# A helical minibinder against DegU

## The starting design and its pose

The target is the transcriptional regulatory protein DegU from Pirellulaceae.

Target sequence: MTTTQATNQVLVFHRNGLFRDCLVNYIKTARDDEAIAIDHAQIAQIGEELFNSADVVLLDLNLPGVLPTEIIGRVQTSSSPAKIIVLVPDDHGSLAECLACGVHGCVLERASLDELNLAIDRVLEGSGFCSGDFAATMFAEFSRIAQSPAWQVPTAISACRLTGREQEVIGLLAKAKSNKQIAKELSVSLYTVKNHVHNILEKLSVETRMEAVELARQENWVSRF

Starting binder sequence: SQRERRIHNVKGKIDFLQMVLHELSEMEKQVDGDQQRDIRAGKRMLREMIRRLRRELRRLRRQ

A model of the two together, with the target as the first chain:
């Protein structure tokens, strides 16, 4: 098949190796796109450049040993325009948290390859995508969350974009610590703290330290830091 | 530009959540009392997520 568009790059995060490899092969052959299968055991070793080059991320909600929100956050901290589609198994977890962090679509893991292909096309076009049975899945999730009074919508959609160190820094900023105090408390240079603050401002799409603090307090991030 | 790409991505996230909200509204018509209450709680959560994304979109557009 001949395509008139640039080749897209698709990253596939999935716990099941056979399924993951089949998806990669499908994307390469049926869509004429680039695709990379990523084993959950290799996630810590992945450099930022891989996320920066991605156009679509297919993300299994049940990755062993890693939170899907961590992957969403890494995509969001990159320069990449990547769109995120979560693959929702029948027995899912963390779905509400992933939605709160910001994704572009969902596809049930039992869905057809035609539906997956449609989802990829829709998100690349700038639209959202939602599988037809997704509402029933969300109902079960909301009932589960209603039984957990400690759960809250994460304080900001972009909070998932902050690194662990940046989360520590914004928590201390919200406690009115100066950059020097933060540097001492975290045992890093003043320069390093200033860089973290700069990156936090960019990631939160705010211009001032006070705006970042206000956002963190308003969105109740303190309970996570 | 990178700002335009971020705007595009935020719009897509909002569009997705609006689709989920619509599907829950249709489901709400088909279920009874206690289930309607749970669906309404979920819809409130989704509307809050959408409000936060709309604030982010406004901030990006002001720059």
């Amino acid at each position: 098949m001949t395509t008139t568009q640039a080749t897209n790059q698709v990253l596939v995060f999935h716990r099941n190796g056979l399924f993951r490899d089949c998806l990669v092969n499908y994307i390469k052959t049926a869509r004429d796109d680039e695709a990379i299968a990523i084993d959950h055991a290799q996630i810590a070793q992945i450099g930022e450049e891989l996320f920066n080059s991605a156009d679509v991320v297919l993300l299994d909600l049940n990755l062993p040993g890693v939170l899907p929100t961590e992957i969403i956050g890494r995509v969001q901290t990159s320069s990449s325009p990547a769109k995120i589609i979560v693959l929702v198994p029948d027995d899912h977890g963390s779905l509400a948290e992933c939605l709160a962090c910001g994704v572009h679509g969902c596809v049930l893991e039992r869905a057809s390859l035609d539906e997956l292909n449609l989802a990829i096309d829709r998100v690349l076009e700038g639209s959202g995508f939602c599988s037809g049975d997704f509402a029933a899945t969300m109902f079960a999730e909301f009932s589960r969350i209603a039984q957990s009074p400690a759960w809250q919508v994460p304080t900001a959609i972009s909070a998932c974009r902050l690194t662990g160190r940046e989360q520590e820094v914004i928590g201390l900023l919200a406690k009115a610590k100066s950059n020097k105090q933060i540097a001492k408390e975290l045992s890093v240079s003043l320069y390093t703290v200033k860089n973290h603050v700069h990156n936090i401002l960019e990631k939160l799409s705010v211009e001032t330290r006070m705006e970042a603090v206000e956002l963190a307090r308003q969105e109740n991030w303190v309970s996570r830091f | 530009s990178q700002r335009e790409r971020r705007i595009h991505n935020v719009k897509g996230k909002i569009d997705f959540l609006q689709m989920v909200l619509h599907e829950l509204s249709e489901m709400e018509k088909q279920v009874d009392g206690d289930q309607q209450r749970d669906i309404r709680a979920g819809k409130r959560m989704l509307r809050e997520m959408i409000r936060r994304l709309r604030r982010e979109l406004r901030r990006l557009r002001r720059q």

The binder has 63 residues in two helices. Helix 1 follows the target's loops, with binder F16 lying against target L99, V103–C106, F129 and C130. Helix 2 crosses the target helix bearing F139 and F142 and reaches L99 and A100. All structures and binding changes here come from computational prediction, and none is measured. Mutations always refer to the binder.

## Helix 1 and the G128–C130 loop

The first variant is F16Y/Q35F/M45L. F16 occupies the site just described, Q35 rests on target F139, and M45 touches target F142, I145, W151 and V153. The binder bearing these mutations is predicted to underperform the starting design by a wide margin. Its placement is too uncertain to assign contacts. A tyrosine hydroxyl may fit poorly in the enclosed site at position 16, but any of the three changes could be responsible.

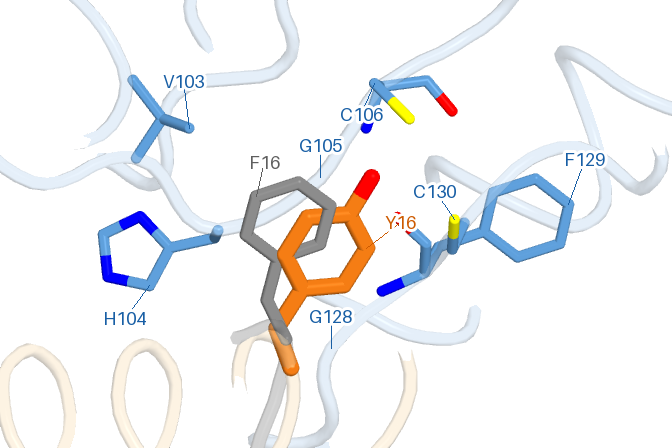
F16Y, with the variant overlaid on the earlier pose near target V103–C106 and G128–C130; the old side chain is gray, the new one orange and the target residues blue. Here and below, any dashes link polar atoms that lie close in one sampled model; the text counts only contacts that most of the models share.

In M19Y/Q63K, the original M19 lies along target G128, F129 and C130, while Q63 grazes target S205 and E207. Evaluated together, the mutations greatly hurt predicted binding. Y19 keeps only C130, K63 finds no lasting partner, and binder R55 loses its salt bridge to target E219. A rigid ring may follow this loop less well than a flexible chain. The starting design remains the best design so far.

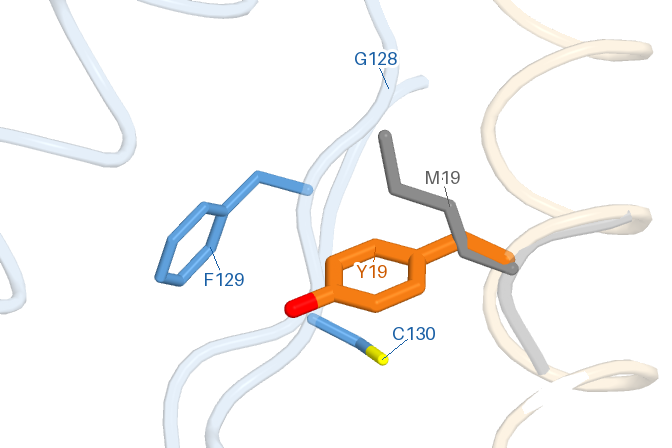
M19Y beside target G128, F129 and C130.

## The F142 surface and its neighbouring loops

A41M lengthens a side chain that has no regular contact with the target. The computed binding call is an improvement on the starting design. M41 reaches target F142, I145 and A146, probably covering hydrophobic surface that alanine leaves open. The gain comes even though binder R55 and E56 lose salt bridges and R52 loses a hydrogen bond, suggesting that this packing matters more than those peripheral links. A41M is carried forward.

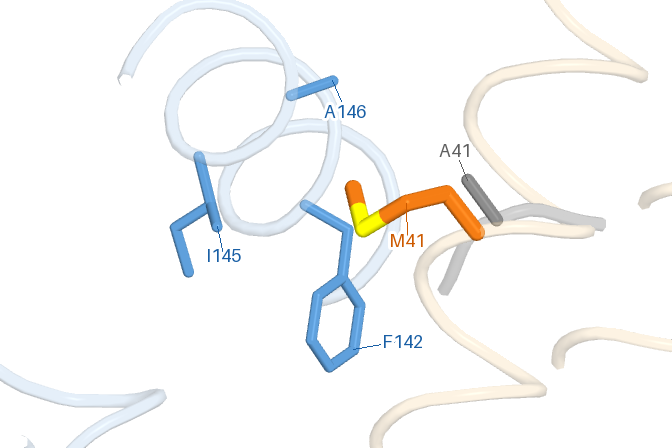
A41M beside target F142, I145 and A146.

K13N/E48Q alters K13, which lies against target G102 and H104, and E48, which touches target V153. Carrying both, the binder is predicted to bind far worse than the best design so far. N13 hydrogen bonds to the backbone of target V103 but leaves H104, and Q48 makes no sustained contact. Binder M45 also loses target I145, and M49 loses V153. The new hydrogen bond may be poor compensation for the lost packing.

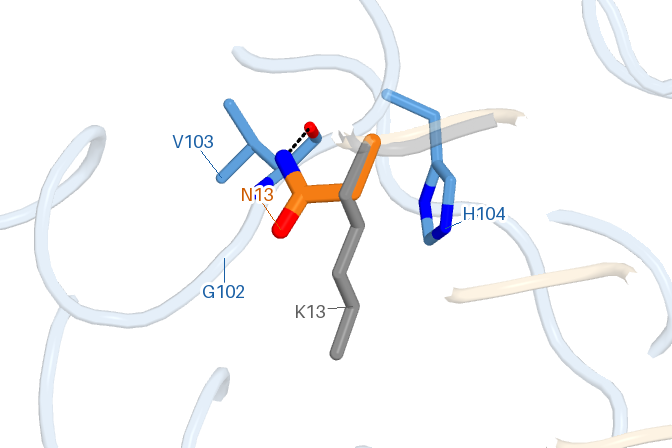
K13N near target G102, V103 and H104, with the old binder overlaid on the new pose.

Next is M19L/G42L/M45I. M19 follows the target's G128–C130 loop, G42 only brushes target F142, and M45 sits against F142, I145, W151 and V153. The binder bearing this set falls far below the best design so far in predicted binding. L19 preserves the loop contacts, L42 meets target M138 and F142, and I45 touches F142 and I157. Meanwhile binder L24 loses F142 and M41 loses A146. Bulk at position 42 or branching at 45 may displace the neighbouring side chains.

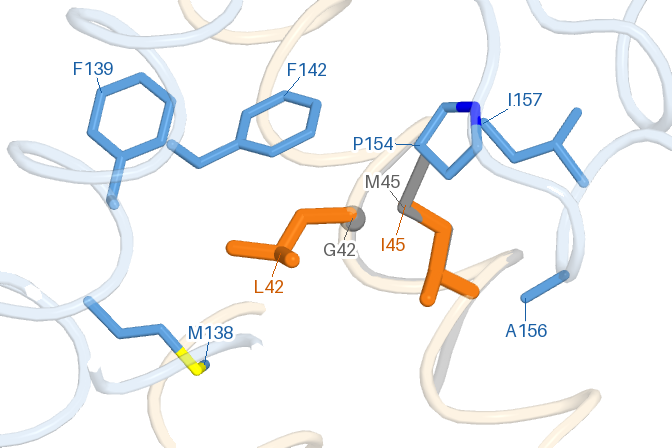
M45I and G42L near target M138, F139, F142 and I157, with the old binder overlaid on the new pose.

K13M/M19Q/Q35E changes the residues resting on target G102 and H104, the G128–C130 loop, and F139, respectively. In the prediction, the combination neither helps nor hurts binding, and it is not kept. M13 retains both of lysine's partners, suggesting that length matters more than charge here. Q19 hydrogen bonds to the backbone of target G128 and C130, and E35 stays on F139. The loop's exposed backbone apparently accepts a slender polar side chain too.

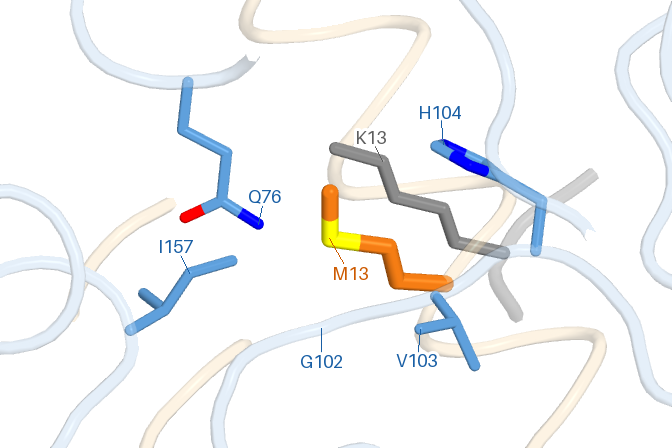
K13M near target Q76, G102, V103, H104 and I157.

In D38I/E48A, the outgoing D38 hydrogen bonds to target S143 and E48 touches target V153. The predicted call is stronger binding than the best design so far. I38 nestles against target F139, F142 and S143, while A48 just grazes C160. Binder M45 shifts from target I145, W151 and V153 to I157. Replacing a carboxylate with hydrocarbon beside two phenylalanines is a plausible source of the gain, although E48A may contribute. Both mutations join A41M.

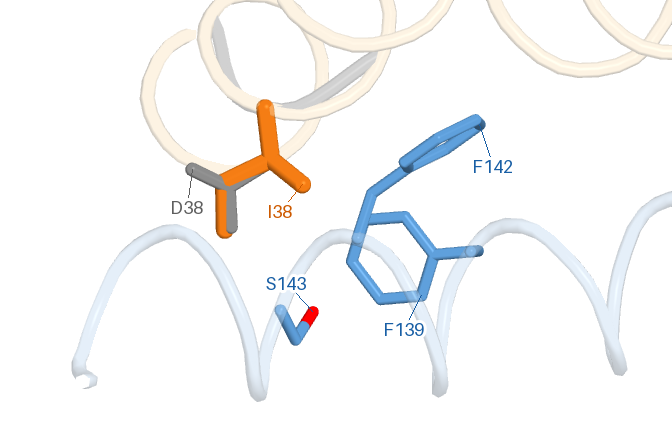
D38I beside target F139, F142 and S143, with the old binder overlaid on the new pose.

## The flanks of the two helices

E23Q removes the charge from a residue that only skims target C130, G132 and A135. Carrying it, the binder is expected to bind about as well as the best design so far. Q23 hydrogen bonds to the backbone of target S131, F134 and A135. An amide can both donate and accept, which suits this spot, but the bonds may merely replace those made with water. The mutation is not adopted from this variant.

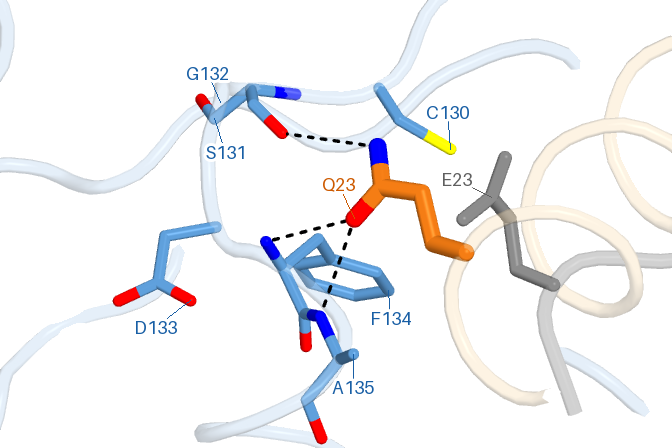
E23Q beside target C130–A135.

M19F/M49F replaces the methionine on the target's G128–C130 loop and the one on target L99 and A100. The binder bearing both rings underperforms the best design so far in the prediction. F49 keeps its partners, but F19 holds only C130, and binder H8 and M45 lose target G126 and I157, respectively. The echo of Y19 suggests that aromatics fit position 19 poorly, though neither is tested alone.

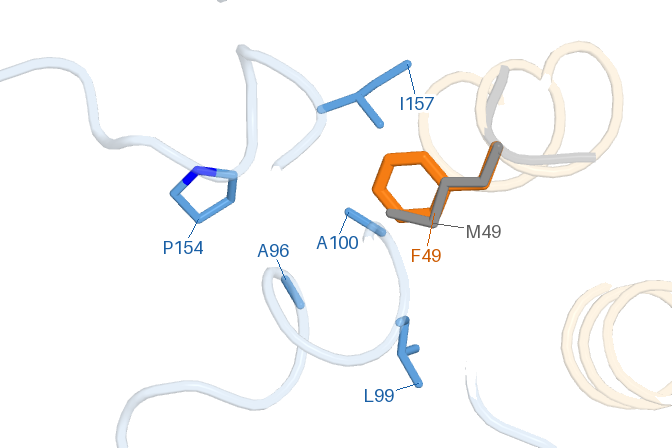
M49F near target A96, L99, A100, P154 and I157.

R44Y/R47H changes R44, which lightly touches target E219 and W221, and R47, which has no settled partner. On evaluation, the pair hurts predicted binding. Y44 lies against target I157, L204, L215 and W221, and H47 grazes S205, E207 and E211, but binder M45 loses I157. The tyrosine may be competing with M45 for the same surface, so its new contacts need not add up to a gain.

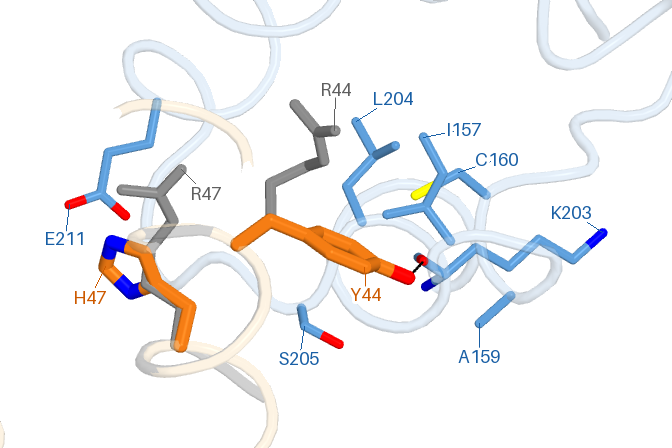
R44Y and R47H near target I157, L204, S205 and E211, with the old binder overlaid on the new pose.

In M41L/R55E, M41 starts against target F142 and A146, while R55 by now has no stable contact. Modelled binding is weakened relative to the best design so far. L41 keeps A146 and picks up target W151 but leaves F142, and E55 remains unengaged. Methionine's longer, unbranched chain may be what reaches F142, although the charge reversal could also cost something.

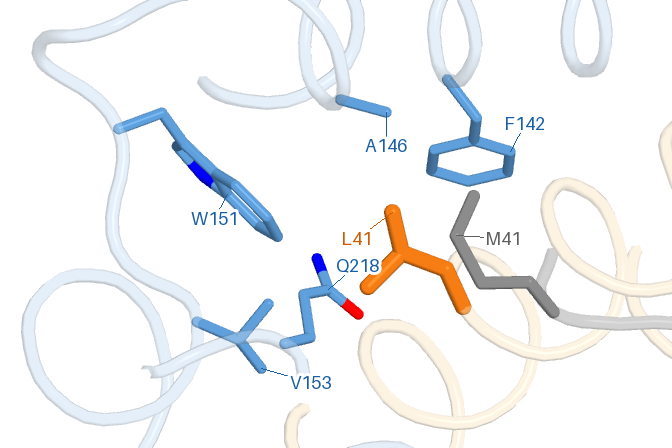
M41L near target F142, A146, W151, V153 and Q218.

R44Q/R51F replaces R44, at the fringe of target E219 and W221, and R51, which has no consistent target partner. Carrying these mutations, the binder is predicted to bind worse than the best design so far. Neither new residue engages the target, so the contacts explain little. Losing positive charge or exposing a hydrophobic ring might play a part.

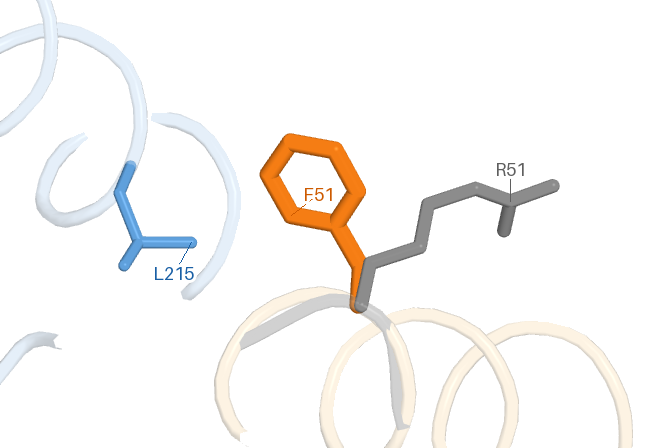
R51F near target L215, with the old binder overlaid on the new pose.

K43R swaps one basic residue for another at a position with no persistent target contact. The binder bearing it is predicted to perform like the best design so far. R43 also stays clear of the target and preserves the charge, which probably explains the indifference. K43 is retained.

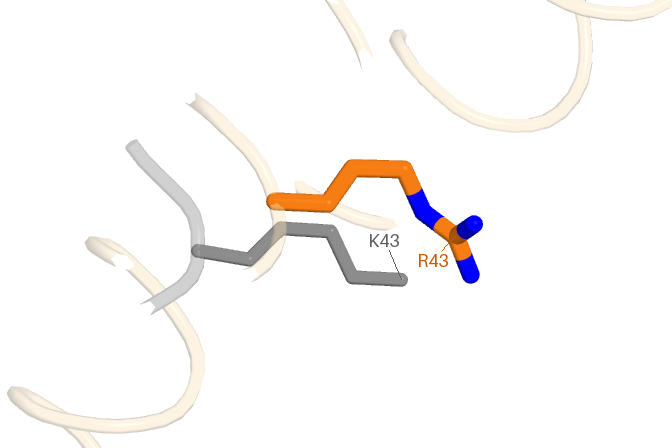
K43R, with no target residue near enough to be drawn.

## The F139 patch and the helix 1 face

Q35M/I38F changes Q35, on target F139, and I38, on target F139, F142 and S143. Evaluated as a pair, the mutations severely hurt predicted binding. M35 stays on F139, whereas F38 touches F139 and A146 and gives up F142 and S143. The ring may be too large for the niche that isoleucine fills, though an effect of Q35M cannot be excluded.

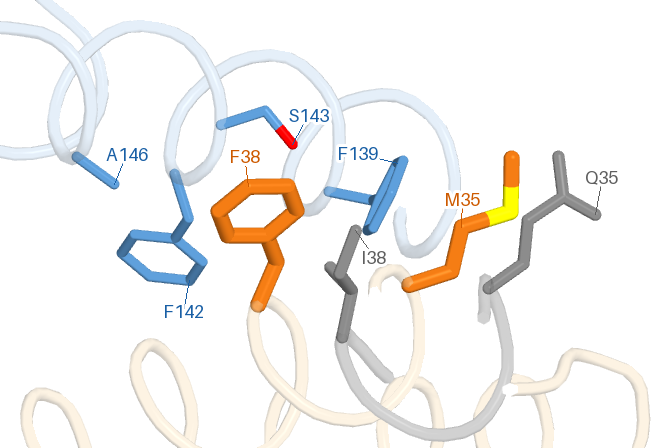
I38F and Q35M near target F139, F142, S143 and A146.

Q2N/H8D/I38M touches both helices. Q2 grazes target S79, H8 hydrogen bonds to target K83 and rests on G126, and I38 sits on F139, F142 and S143. The computed call is weaker binding than the best design so far. N2 loses contact, M38 keeps isoleucine's partners, and D8 forms a salt bridge with K83 but leaves G126. Binder N9 loses target P81 and K83, and M41 loses A146. The short aspartate may reach K83 only by unsettling its neighbours, but the cause is not isolated.

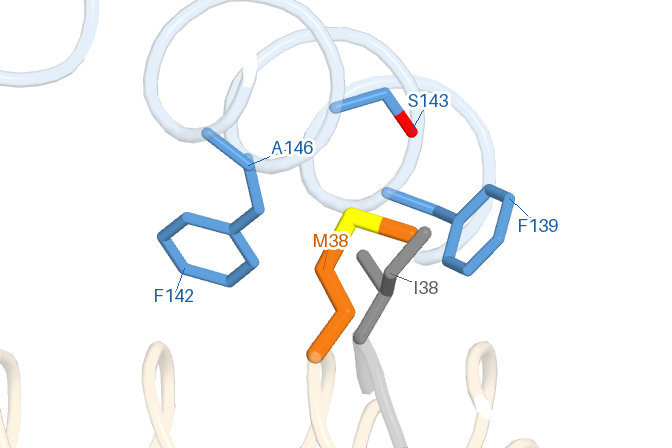
I38M beside target F139, F142, S143 and A146.

M19L now appears alone, replacing the methionine along target G128, F129 and C130. Carrying it, the binder is predicted to bind like the best design so far, which stays unchanged. L19 keeps the same partners, as befits an aliphatic residue of similar size. This points to G42L or M45I as the likelier problem in the earlier variant containing M19L.

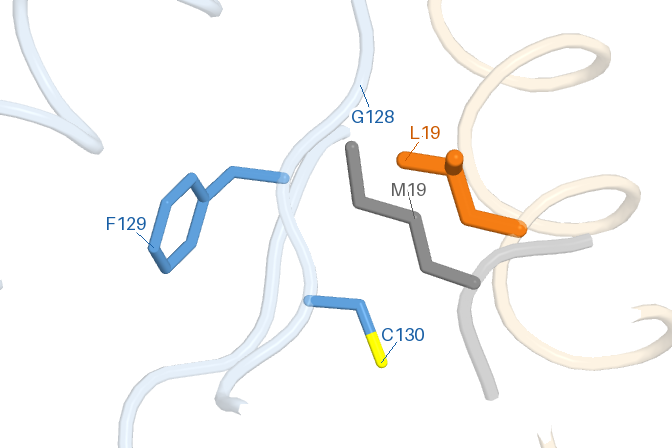
M19L beside target G128, F129 and C130.

H8E/M19L/E23Q combines changes along helix 1. H8 contacts target K83 and G126, M19 follows G128–C130, and E23 skims C130, G132 and A135. The binder bearing all three is predicted to outperform the best design so far, and they are kept. E8 forms a salt bridge with K83 while still touching G126, which D8 does not manage. L19 holds the loop, and Q23 hydrogen bonds to the backbone of target S131, F134 and A135 and leans on F134. Since M19L and E23Q are each neutral alone, H8E is a plausible contributor, but the gain may require the combination.

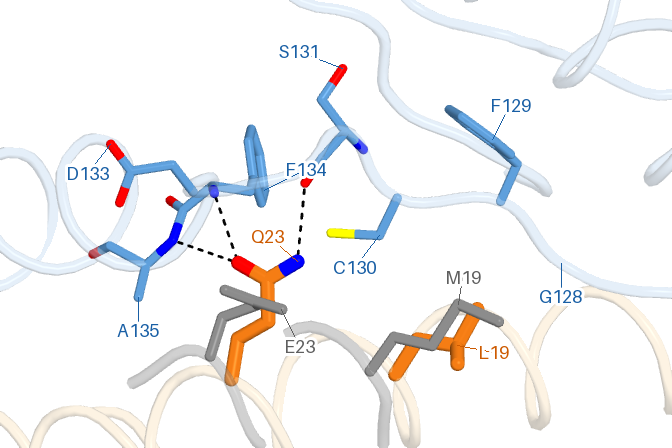
E23Q and M19L beside target G128–S131 and D133–A135.

## The resulting design

The best design overall carries H8E/M19L/E23Q/D38I/A41M/E48A. It is predicted to bind far better than the starting design, with a confidently modelled interface.

Final binder sequence: SQRERRIENVKGKIDFLQLVLHQLSEMEKQVDGDQQRIIRMGKRMLRAMIRRLRRELRRLRRQ

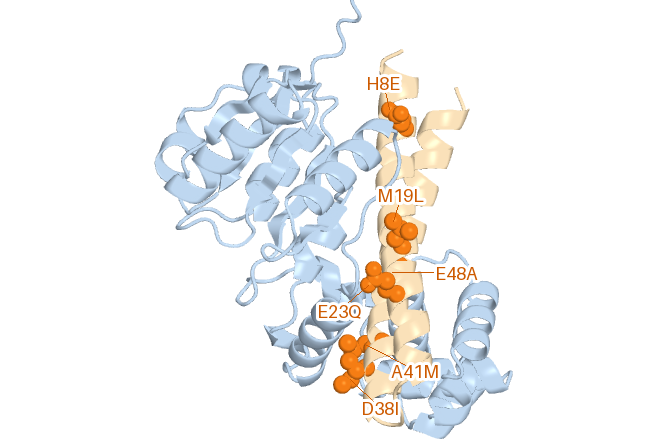
The final complex, with the target pale blue, the binder pale orange and the side chains that differ from the start as orange spheres.

## What this target wants from a binder

The predictions favor close hydrophobic packing around target F139 and F142. Binder I38 and M41 supply it alongside L24, M27, I39, M45 and L46, while M49 covers target L99 and A100. Methionine at 41 has the clearest support, since it improves predicted binding on its own. Compact isoleucine appears to suit position 38.

Along the target's loops, the favored designs keep F16 in its enclosed site, a long side chain at 13, and leucine or methionine at 19. Glutamate at 8 reaches target K83, and glutamine at 23 pairs with exposed target backbone, although their predicted benefit appears only in a combined variant.

The predictions disfavor variants with aromatics at 19 or 38, short polar residues at 8 or 13, added bulk at 42, or replacements for F16, M41, R44 or M45. These warnings all come from grouped mutations and are tentative for any single position. Across the interface, new contacts look most useful when they leave the neighbouring packing in place.